User: How can a minibinder grip a site that combines hydrophobic strands, exposed backbone and an acidic helix? The target is antibiotic biosynthesis monooxygenase from Gordonia.

Target: MAFYAWTQNVPITAEIYDEIDARIGTTPMPGLIVHLTIEHPDKSIGYLDVWESQEACDKAVDAVVHPAVHPVLAARGIHPPGEPPRMPTTVLDVRFGDGTTVRPT

Starting binder: MAVKLSPEERRIVFAIIAAYLNANGIDASGLRTKEDFIEFFRKHRIKAWFNFRDEDEPEGDSFYEVKGSDFAN

Reply: The binder lays a helix across those strands and pairs its own strand with their edge. Every binding effect here is a prediction, drawn from structures that are themselves modeled. Each round mutates the template, the best design so far, and only improvements carry forward.

User: What do R11M, W49Q and F52I do?

Reply: Predicted binding is essentially unchanged. Binder Q49 loses packing against target T26 and L32 but keeps its backbone hydrogen bond to H35. Binder M11 settles against target F96 and V102, perhaps compensating.

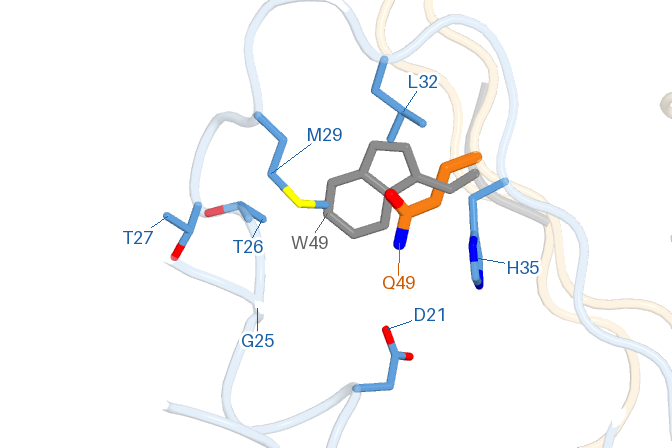
W49Q, with the old side chain gray, the new orange, and target residues including T26, L32 and H35 blue. Only one of the repeated predictions is pictured each time, with dashes for its possible hydrogen bonds; the description keeps to bonds found in a majority of the models.

User: And V3F, E9M and K47L?

Reply: They are predicted to weaken binding. Binder L47 gives up the salt bridge to target D18, and binder M9 the hydrogen bond to target M1. Either polar loss could matter.

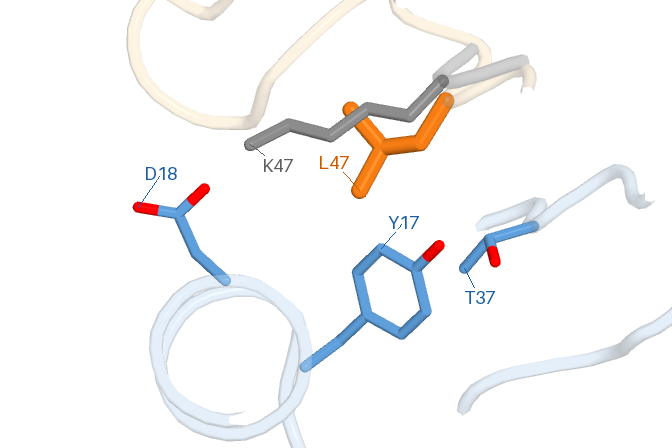
K47L beside target Y17, D18 and T37.

User: What about R11K with L21R?

Reply: The pair is computed to be strongly unfavorable, yielding no reliable complex. Binder L21 borders target L36 and I38, a hydrophobic setting that may reject a charge.

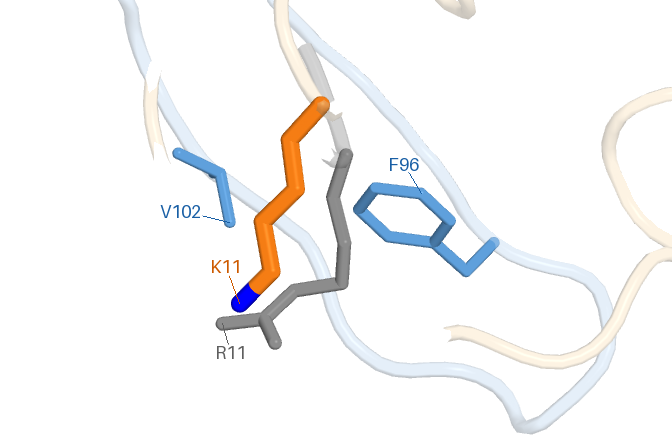
R11K near target F96 and V102.

User: L5G, L21E and A48S?

Reply: These are predicted to weaken binding sharply, leaving the binder's placement uncertain. Glycine removes the side chain covering target F3 and I33, while glutamate puts charge near target L36. Their effects cannot be separated.

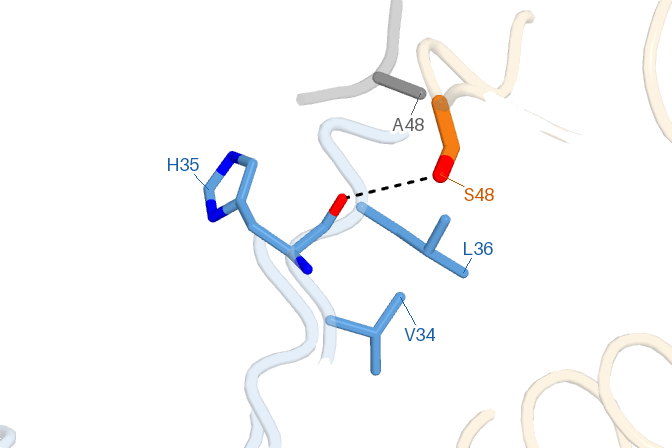
A48S beside target V34, H35 and L36.

User: How do L5F and Y20F fare?

Reply: They are computed to be unfavorable. Binder F20 lacks the hydroxyl that bonds to the backbone of target Y47. Binder V3 also loses target G31 and I33, possibly displaced by the larger neighbor at position 5.

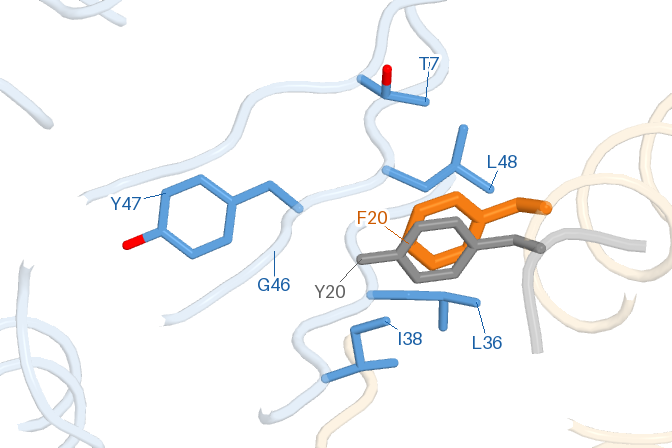
Y20F among target T7, I38, Y47 and L48.

User: Y20E, E65R and K67R?

Reply: This round is predicted to strengthen binding and becomes the template. Binder R65 replaces a like-charge encounter with a salt bridge to target D21 and bonds to the backbone of G25. That plausibly outweighs the losses: binder E20 retains only target L48, and binder R67 scarcely reaches target D21.

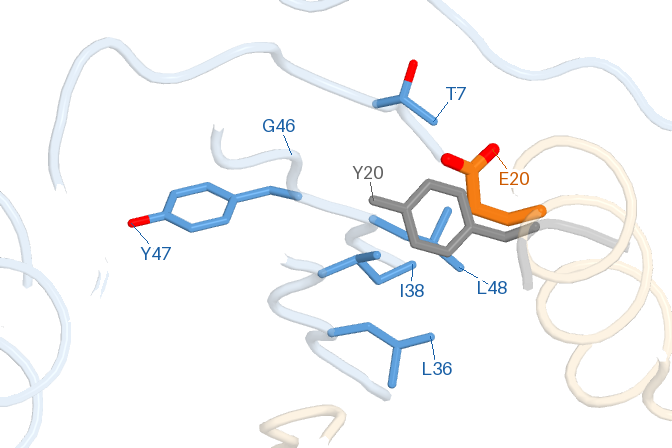
Y20E among target T7, I38, Y47 and L48.

User: What follows from K47R and W49V?

Reply: Together they are computed to be favorable, and both carry forward. Binder R47 keeps the bridge to target D18 and adds packing against T37. Binder V49 sheds several tryptophan contacts but retains target L32 and the backbone bond to H35, suggesting that strand pairing needs little bulk here.

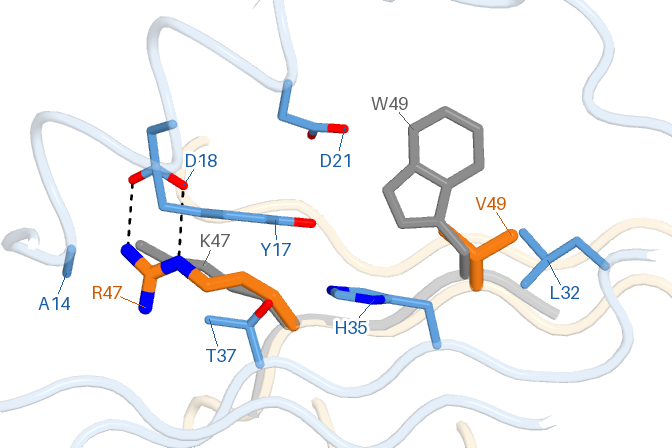
W49V and K47R with target D18, L32, H35 and T37.

User: E20D and V49E?

Reply: The computed effect is neutral, so the template stays. Binder D20 still meets target L48, and binder E49 preserves the contacts with target L32 and H35.

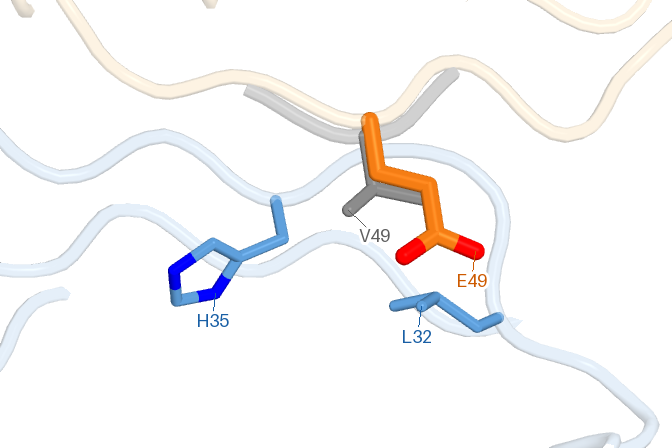
V49E beside target L32 and H35.

User: And V3R, E9A and E20V?

Reply: Binding is predicted to weaken. Binder R3 gains a salt bridge to target E52 but leaves G31, while binder A9 cannot hydrogen bond to target M1. The new charge pair apparently fails to cover the losses.

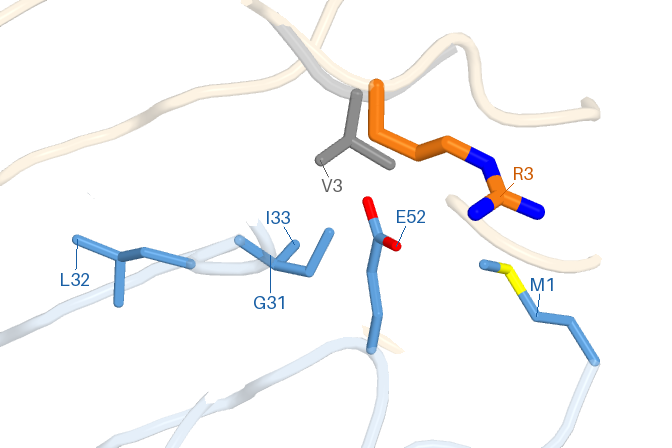
V3R near target G31, I33 and E52.

User: What of V13R, L21E and F52Y?

Reply: They are computed to be highly unfavorable, with no dependable bound arrangement. In the template, binder V13 nestles against target F3 and I33, where a long, charged arginine probably fits poorly.

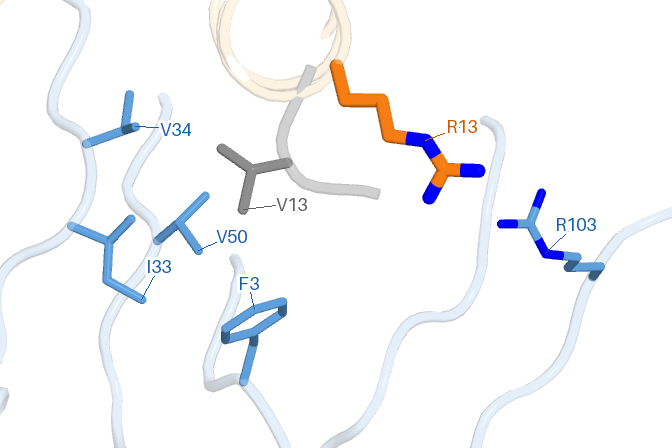
V13R overlaid on the earlier pose, near target F3, I33 and V34.

User: R47L, V49F and F50Q?

Reply: This set is predicted to weaken binding greatly. Binder L47 loses the bridge to target D18, binder F49 leaves target L32, and polar Q50 on the binder only grazes target V34. The backbone pairing survives, so it seems insufficient alone.

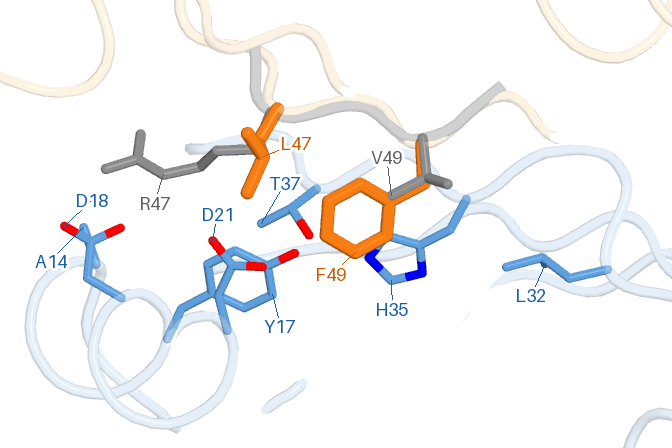
R47L and V49F with target D18, L32, H35 and T37.

User: How about M1Q, D61A and S62G?

Reply: These are computed to be favorable and join the template. None of these loop residues steadily touches the target, so direct contacts offer no explanation. Elsewhere, binder V49, N51 and F63 gain packing against target H35, L32 and T26, respectively, perhaps through a loop adjustment.

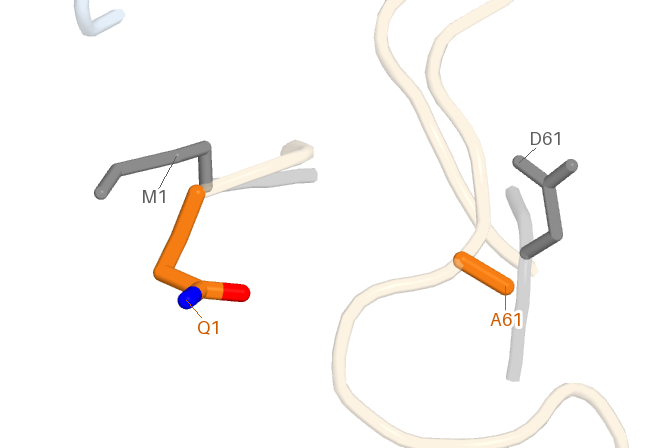
M1Q and D61A, with no target residue close enough to draw.

User: I16M, E20W and F63V?

Reply: Predicted binding holds level, and the template stands. Binder W20 spreads across target T7, L36, I38 and Y47, and binder M16 shifts toward target F3 and A5, but binder V63 loses target T26. Gains and losses may cancel.

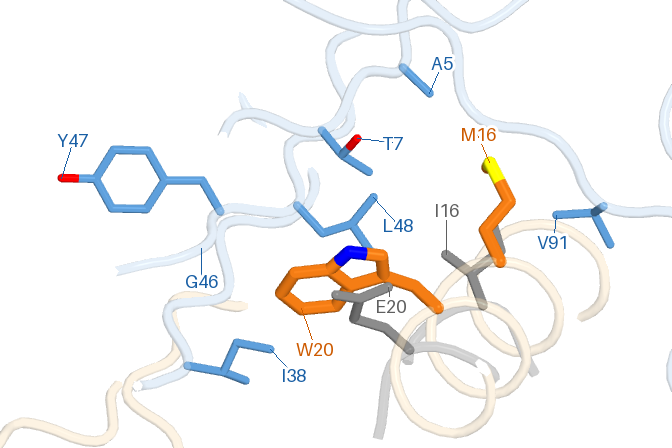
I16M and E20W among target A5, T7, I38 and L48.

User: What happens with E8A, E9V and F41H?

Reply: The combination is computed to be markedly unfavorable. Binder V9 loses the hydrogen bond to target M1, and the more polar binder H41 no longer rests on target L36. Binder L5 also leaves target F3 and I33, suggesting wider loosening.

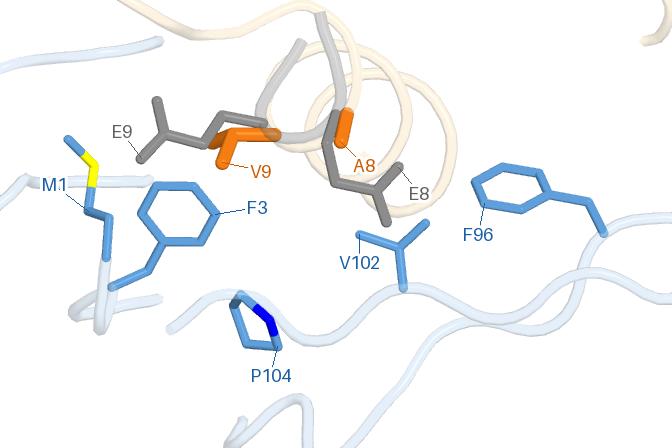
E9V and E8A near target M1, F3 and V102.

User: E8G, V13E and R65Q?

Reply: They are predicted to weaken binding severely, and no trustworthy pose emerges. Binder E13 would press charge against target F3 and I33, neutral glutamine cannot form a salt bridge with target D21, and glycine may destabilize the binder's helix.

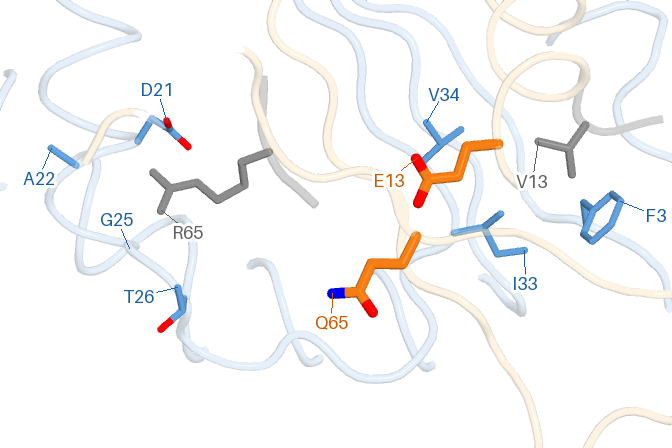
R65Q and V13E overlaid on the earlier pose, with target F3, D21, G25 and I33.

User: And E9D, F41Y and R47A?

Reply: This round is computed to be unfavorable. Binder D9 and Y41 preserve their predecessors' contacts, whereas binder A47 loses the bridge to target D18 and packing against T37, making it the likeliest cause.

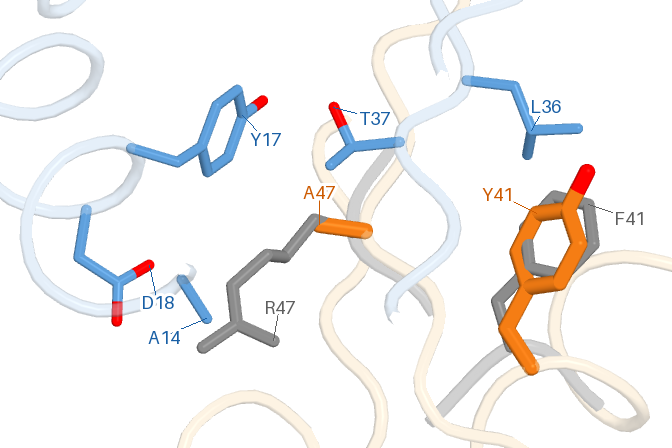
R47A and F41Y beside target D18, L36 and T37.

User: E9Q with F50D?

Reply: Binding is predicted to weaken substantially. Binder Q9 drops the hydrogen bond to target M1. Binder D50 swaps an aromatic ring for a charge that hardly contacts target V34, probably a poor match for that nonpolar surface.

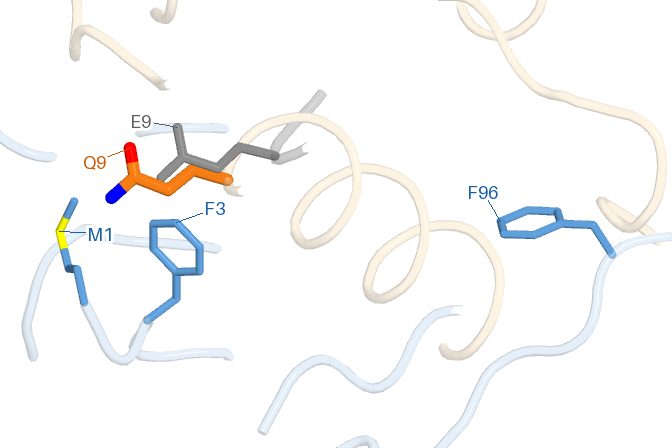
E9Q near target M1, F3 and F96.

User: What about V3H and V49S?

Reply: The pair is computed to be unfavorable. Binder H3 hydrogen bonds to target E52 but leaves G31. Binder S49 keeps its backbone bond yet loses packing against target L32 and H35, perhaps being too small.

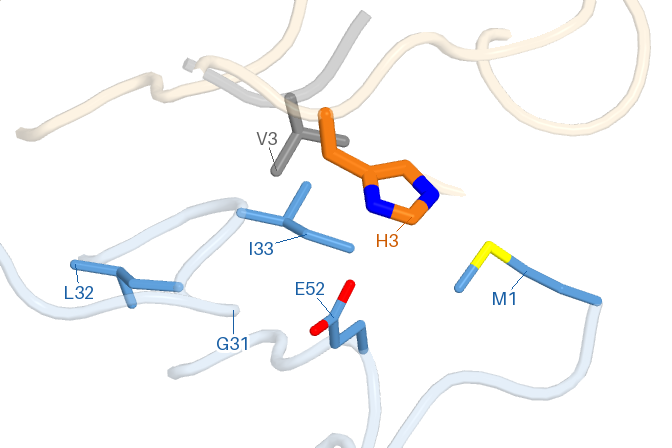
V3H near target G31, I33 and E52.

User: L21V, R47T and V49F?

Reply: These are predicted to weaken binding considerably. Binder T47 cannot bridge to target D18, and binder F49 again loses target L32. Binder N51 and F63 also lose packing, so the disturbance may extend across both binder strands.

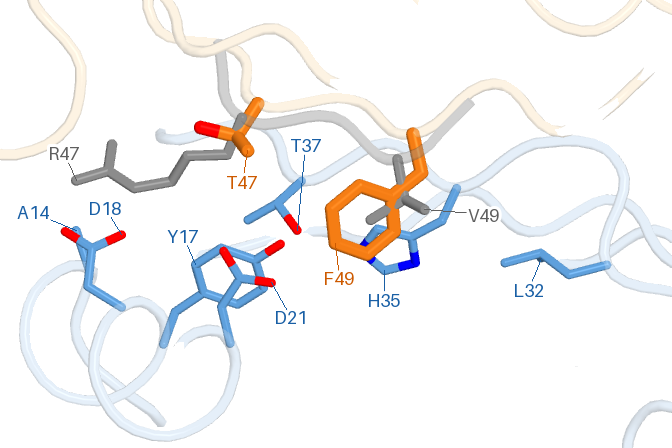
R47T and V49F with target D18, L32, H35 and T37.

User: Which design comes out best, and what does this target want?

Reply: The best carries M1Q, Y20E, K47R, W49V, D61A, S62G, E65R and K67R, and is predicted to bind far better than the start.

Final binder: QAVKLSPEERRIVFAIIAAELNANGIDASGLRTKEDFIEFFRKHRIRAVFNFRDEDEPEGAGFYRVRGSDFAN

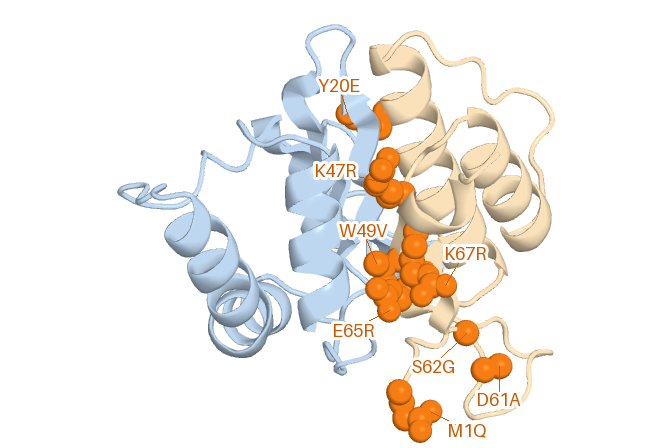
The final complex, with the target pale blue, the binder pale orange and mutated side chains as orange spheres.

Because the mutations come in groups, individual preferences are inferences. The predictions favor positive charge facing the acidic helix, with binder R47 meeting target D18 and binder R65 meeting target D21. Binder positions 47, 49 and 51 pair their backbones with the target's strand, and a compact valine suffices at 49 to reach target L32.

They also favor nonpolar side chains at binder 3, 5 and 13 around target F3 and I33, phenylalanines at binder 41 and 50 against target L36 and V34, and a carboxylate at binder 9 bonding to the backbone of target M1. Binder position 20 appears tolerant. On the binder, they argue against charge at 13 or 21, polar replacements at 50, and neutral residues at 47.